An antibody Fv against a HicB-like antitoxin

The surface covered by this binder was a patchwork of strands, neighbouring loops, stretches of helix and the C-terminal tail. It belonged to a HicB-like antitoxin domain-containing protein from the unclassified Parcubacteria group. Every structure and outcome here was computed, not measured.

Target sequence: MTRNIKVNKKIKMEVETLYGTFQVILEPEPDMGGYMVTVPKRPDVISWGKTQAHARRMAKEAIECSVEGEMLITFEKEGIVTIKKQRLSLA

Starting Fv: VH: EVKLEESGGGLVQPGGSMKLSCAASGFTFSDAFMNWVRQSPEKGLEWVAEIRNKAKNYAIYYAESVKERFTILRDDSKSSVYLQMNSLRAEDTGIYYCSRRLVFLRGLLTHPLDVWGAGTTVTVSS VL: DIQMTQSPTSLSASVGETVTITCRTSENLTYFLTWYQQKQGKSPQVLVYNTLILADGVPSRFSGSGSGTQYSLKINSLQPEDFGTYYCQHYKDKQYTFGGGTKLEIK

Backbone model:
Amino acid sequence: MTRNIKVNKKIKMEVETLYGTFQVILEPEPDMGGYMVTVPKRPDVISWGKTQAHARRMAKEAIECSVEGEMLITFEKEGIVTIKKQRLSLA
Amino acid sequence: EVKLEESGGGLVQPGGSMKLSCAASGFTFSDAFMNWVRQSPEKGLEWVAEIRNKAKNYAIYYAESVKERFTILRDDSKSSVYLQMNSLRAEDTGIYYCSRRLVFLRGLLTHPLDVWGAGTTVTVSS
Amino acid sequence: DIQMTQSPTSLSASVGETVTITCRTSENLTYFLTWYQQKQGKSPQVLVYNTLILADGVPSRFSGSGSGTQYSLKINSLQPEDFGTYYCQHYKDKQYTFGGGTKLEIK
């Protein structure tokens, strides 16, 4: 009889944002420590936090940034705005 | 204005040594992860090395092709990163770019090399 | 090590056309795929990061897509300033890997 029980270290939670509630998944991050955060419905949104609470806050900001970026692109295509270059900042 | 400027390239014989320098301005250098990337007509872009910041204990990573021959160094007081290259080979010939890794953008974890210098040319030739 | 195969190696297209550049990998990647544009005599510039996200100032005619082992950069309504060489790049396990590049020539 073979028994193999894999311990799933993924932590599922919901993150409330200005643009709705999103399921997120936290996993230990071996490179930087803390937790890597992924968003199943937005696979391009990847975040990180030192603690679970920090990861939740970073994920909220990351999701909102992604949604706002999509909105701005849509507005530009419709002629409502002209997108100007923004300076990127280091964390 | 965010800016990176490489120097120290030139002609060197196989087996020789060379040190490249990169001076940074326009951002908080001590917080950045810094990289070297090289480019040749035959191989295109090739990552060489990364050095992280103090918060990550100045961790260093190398491409396998340069491991144990190249040393990446940083001096935060001079806003500079360096590449000491030893035991040079013909395949090390190329343009060497200094670059900055963007780690976070508004909560997003990212890995692009978002700022590049103009590069310095290294030629390893008999 | 992850192998990155970029296709086509070169491409010639007219202004106004739509083109697609593909990057294939030997392993499933996560989301840390970046597209760079390099114009003749210049250093690379980020176009798309995390597979889908346009960098600041990049026109919306550029878009990224993909998952798993296949990723694409699409350029709608090609403009004269879009010619140059395009590279994909992946980050995994403290290593950066570039594709071989795609030279885009505009007629």

Numbering ran sequentially along each chain. Binder residues are marked VH or VL, and unmarked residues are the target's. The starting Fv, which could not be placed reliably on the target, served as the initial running best.

1. Swapping VH lysine 56 to phenylalanine and VL aspartate 56 to glutamine raised predicted affinity sharply, and both swaps were kept. A defined complex appeared, with VH Phe56, in CDR-H2, against Met32 and Trp48, while VL Gln56, in CDR-L2, grazed Leu88. An aromatic ring plausibly suited that nonpolar patch better than a charged lysine, although this variant could not separate the two swaps.

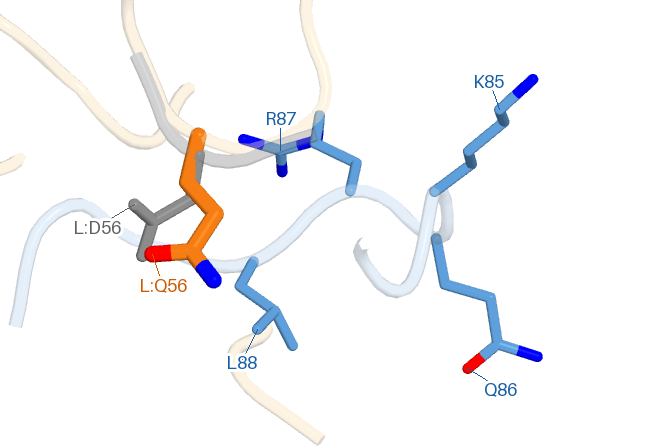
VL aspartate 56 to glutamine near Lys85, Gln86, Arg87 and Leu88, with the old side chain gray, the new one orange and target residues blue. Throughout, dashed lines are the polar contacts of just the one model drawn; the text follows the consensus of the predictions, so the two can differ.

2. VL leucine 52 to asparagine, in CDR-L2, was computed to be favorable and joined the running best. Both side chains rested against Asp44. A polar amide may have been a better neighbour for a carboxylate than leucine was, but no new hydrogen bond appeared to support that idea.

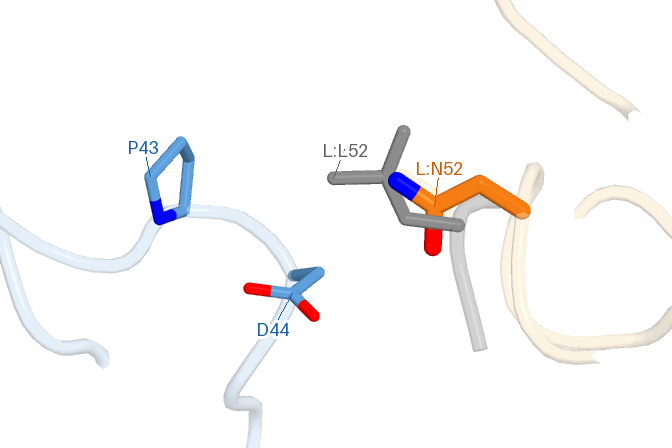
VL leucine 52 to asparagine, with Pro43 and Asp44.

3. With VH leucine 109 to phenylalanine, predicted affinity fell steeply, and the leucine stayed. This CDR-H3 residue had nestled against Met32, Ile46, Ser47 and Trp48, its backbone hydrogen-bonded to that of Ile46. The variant had no dependable placement, perhaps because a broad, rigid ring could not fit while preserving that backbone pairing.

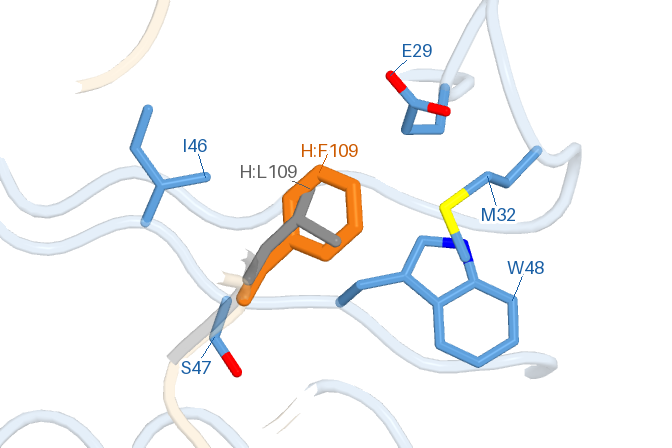
VH leucine 109 to phenylalanine among Glu29, Met32, Ile46, Ser47 and Trp48.

4. VH valine 103 to proline gave a better predicted binder, which became the running best. Old and new residues alike only brushed Met32, so the differences lay elsewhere. VH Phe33 met Met32, and VH Leu105 and VH Pro112 met Leu90, while VH Arg106 lost a salt bridge to Glu68. Proline restricts the backbone and may have steadied CDR-H3 in a useful shape.

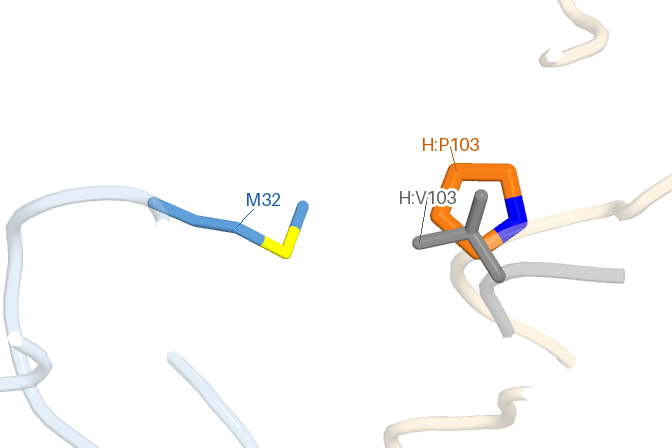
VH valine 103 to proline beside Met32.

5. VH phenylalanine 104 to leucine ranked far lower and was dropped. The CDR-H3 ring had lain against Met32, Trp48 and Met58, whose sulfur-containing and aromatic side chains make good partners for phenylalanine. With the smaller leucine the binding position became uncertain, suggesting that it filled this patch less well in this setting.

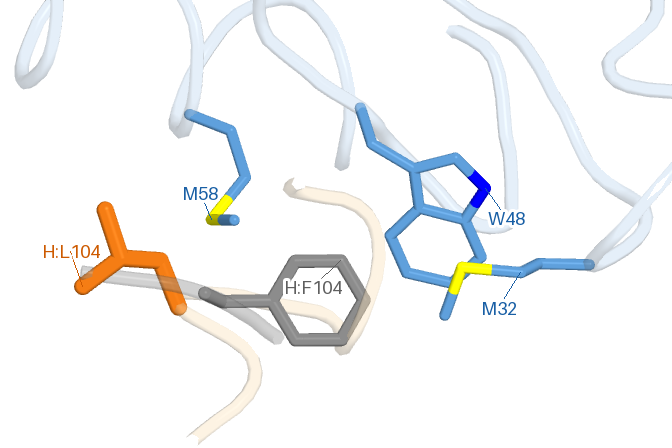
VH phenylalanine 104 to leucine, laid onto the earlier design's pose, with Met32, Trp48 and Met58.

6. Predicted affinity rose with VL glutamine 56 to tyrosine, and the swap was carried forward. The glutamine had by then been skimming Gln86, Ser89, Leu90 and Ala91; the tyrosine touched the tail just as lightly, from Gln86 through Ser89. Farther away, VL Tyr31 left Pro43 and hydrogen-bonded to Glu29, VH Leu109 reached Glu29, and VL Phe32 met Asp44, while VL Lys94 lost its packing against Asp31. The tyrosine's own contacts did not explain the gain, which may have been indirect.

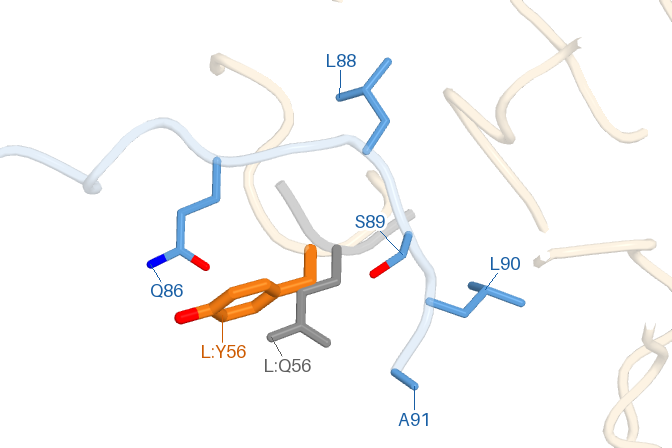
VL glutamine 56 to tyrosine, with Gln86, Leu88, Ser89, Leu90 and Ala91.

7. VH phenylalanine 104 to leucine, now made on the updated running best, gave a much poorer predicted binder and was not kept. This time the complex was defined: the leucine reached Trp48 and Met58 but missed Met32. VH Phe33 also lost Met32, VH Leu109 lost Glu29, and VL Tyr31 traded its Glu29 hydrogen bond for contact with Ile46. The smaller side chain seemed to unsettle its neighbours too.

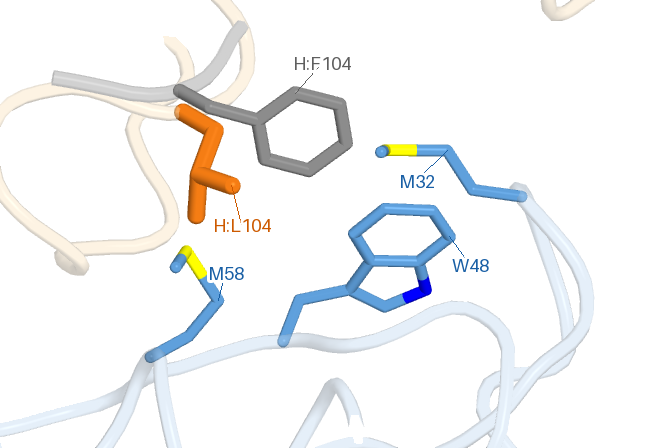
VH phenylalanine 104 to leucine, with Met32, Trp48 and Met58.

8. Pairing VH phenylalanine 104 to leucine with VH proline 112 to histidine left predicted affinity about level, and the running best stood. The leucine again missed Met32, as did VH Phe33. VH His112 made no lasting contact where the proline had met Leu90, and VH Asp114 lost Leu90 too. However, VH Pro103 and VH Leu109 now pressed against Met32. Compared with variant 7, the histidine offset the leucine's cost, possibly by letting CDR-H3 cover Met32 another way.

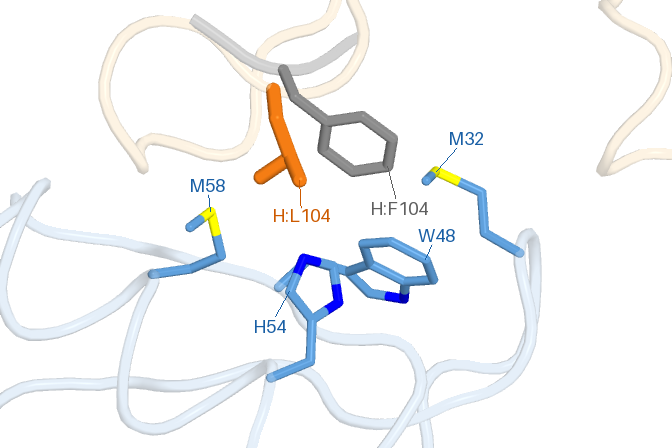
VH phenylalanine 104 to leucine, with Met32, Trp48, His54 and Met58.

9. VH glycine 107 to asparagine was computed to be strongly unfavorable and was discarded. The glycine, in the middle of CDR-H3, had made a backbone hydrogen bond to Ser47, and without it no convincing complex emerged. That close approach probably needed glycine's small size or its backbone freedom.

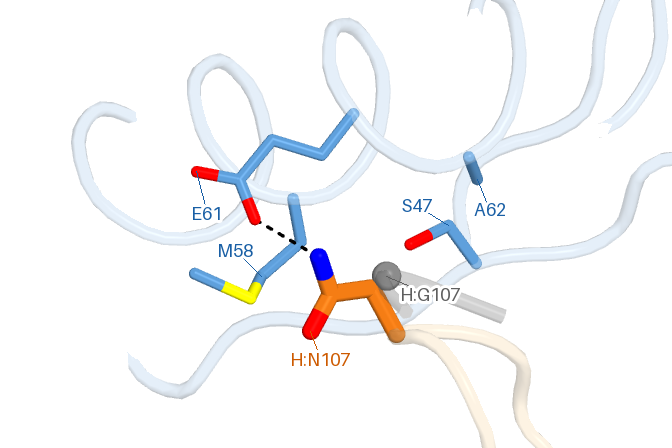
VH glycine 107 to asparagine near Ser47, Met58, Glu61 and Ala62.

10. VH phenylalanine 33 to isoleucine, in CDR-H1, ranked far lower, so the phenylalanine remained. Its ring had leaned on Met32, whereas isoleucine held no consistent target contact. VH Phe104 also lost Met32, and VL Tyr31 and VH Leu109 lost Glu29. New contacts with Met36, Asp44 and Gln86 did not compensate. The shorter, branched side chain apparently lacked the reach to help enclose Met32.

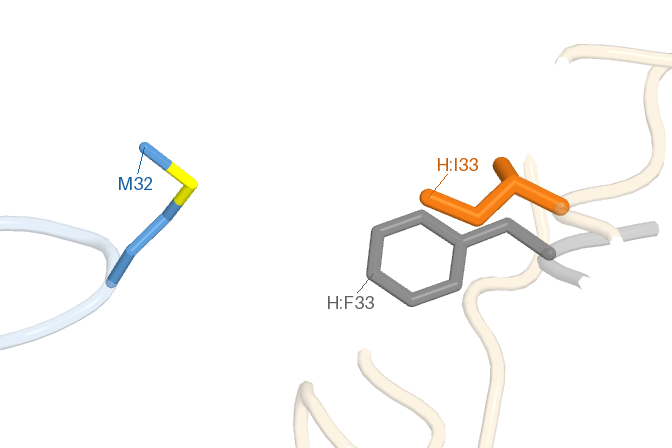
VH phenylalanine 33 to isoleucine beside Met32.

11. Predicted affinity fell heavily with VH leucine 109 to glycine, which was set aside. The leucine's contacts with Glu29, Ile46, Ser47 and Trp48 gave way to an unresolved placement. Glycine could in principle still pair with the Ile46 backbone, but it offers no side chain to bury. Together with variant 3, this suggested a site that needed filling, with a limit on size or shape.

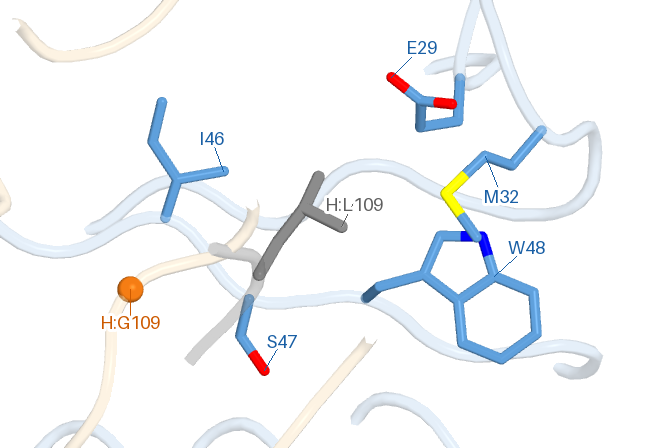
VH leucine 109 to glycine, laid onto the earlier design's pose, with Glu29, Met32, Ile46, Ser47 and Trp48.

12. VH phenylalanine 56 to asparagine made a far poorer predicted binder and was rejected. The ring had covered Met32 and Trp48; with a small polar amide there, the Fv could not be positioned with confidence. This isolated a position changed in variant 1 and supported the inference that its nonpolar bulk mattered.

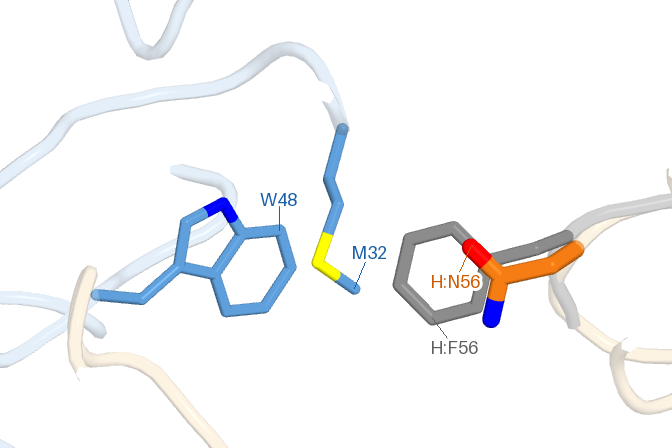
VH phenylalanine 56 to asparagine, laid onto the earlier design's pose, with Met32 and Trp48.

13. VH glycine 107 to proline was computed to be highly unfavorable, and the glycine was retained. Where the backbone had bonded to Ser47, no trustworthy interface remained. Proline adds bulk, constrains the backbone and lacks an amide hydrogen. Since asparagine had also fared badly, crowding or lost backbone freedom was the likelier shared cause.

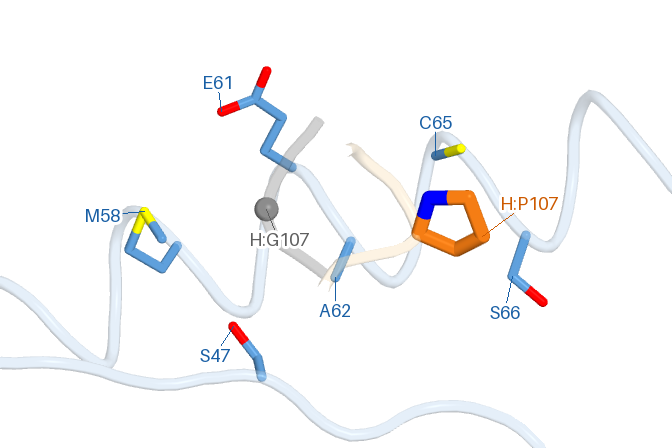
VH glycine 107 to proline, laid onto the earlier design's pose, with Ser47, Met58, Glu61, Ala62, Cys65 and Ser66.

14. VH phenylalanine 104 to proline ranked much lower and went no further. The variant found no well-defined position on the target. Proline's compact ring probably could not span Met32, Trp48 and Met58, and it may have distorted the loop directly after VH Pro103.

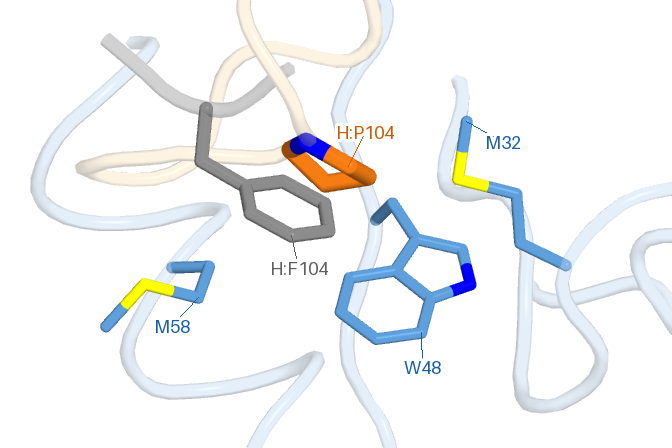
VH phenylalanine 104 to proline, with Met32, Trp48 and Met58.

15. Combining VH phenylalanine 104 to leucine with VL lysine 92 to tyrosine lowered predicted affinity greatly, and neither was adopted. VL Lys92, in CDR-L3, had made no stable target contact, and the variant's placement was too uncertain to interpret. The leucine alone had already been costly, so the tyrosine offered no evident rescue, and its own effect stayed unknown.

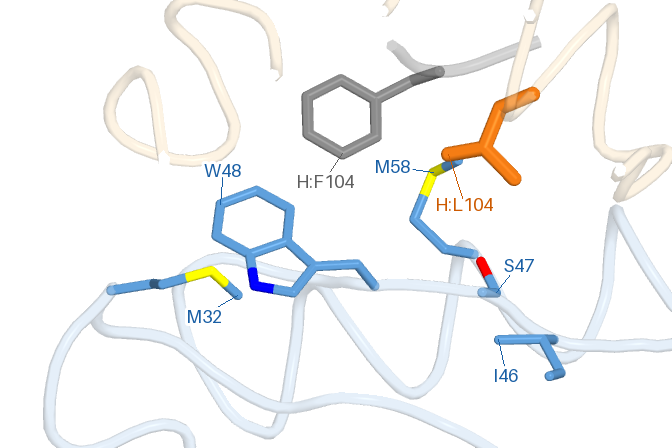
VH phenylalanine 104 to leucine, with Met32, Ile46, Ser47, Trp48 and Met58.

The best design overall was variant 6, carrying VH Phe56, VH Pro103, VL Asn52 and VL Tyr56. It was a far better predicted binder than the start, with a confidently modelled interface.

Final Fv: VH: EVKLEESGGGLVQPGGSMKLSCAASGFTFSDAFMNWVRQSPEKGLEWVAEIRNKAFNYAIYYAESVKERFTILRDDSKSSVYLQMNSLRAEDTGIYYCSRRLPFLRGLLTHPLDVWGAGTTVTVSS VL: DIQMTQSPTSLSASVGETVTITCRTSENLTYFLTWYQQKQGKSPQVLVYNTNILAYGVPSRFSGSGSGTQYSLKINSLQPEDFGTYYCQHYKDKQYTFGGGTKLEIK

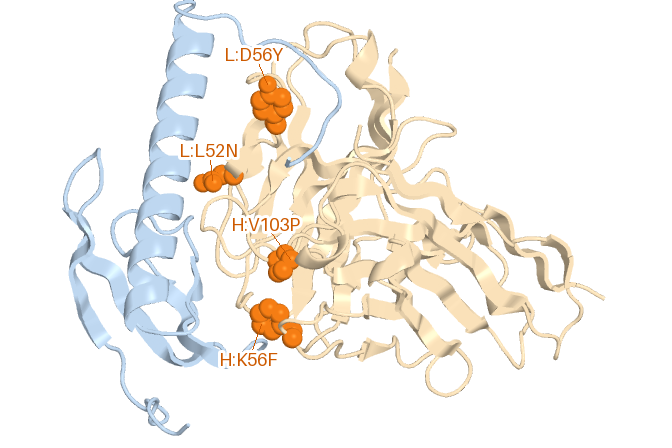
The whole final complex, with the target pale blue, the binder pale orange and side chains that differ from the start as orange spheres.

What the predictions favored, above all, was aromatic cover for the patch of Met32, Trp48 and Met58, supplied by phenylalanines at VH 33, 56 and 104. Beside it, they favored glycine at VH 107, bonded to Ser47, and a medium-sized aliphatic leucine at VH 109, paired with the Ile46 backbone. Proline at VH 103, asparagine at VL 52 and tyrosine at VL 56 helped for less certain reasons. The modelled interface also included salt bridges from VH Arg52 and VL Lys94 to Asp31, though these were never varied. The predictions argued against giving VH 107 a side chain, enlarging or emptying VH 109, and shrinking any of the three phenylalanines, a loss tolerated only when leucine at VH 104 came with histidine at VH 112.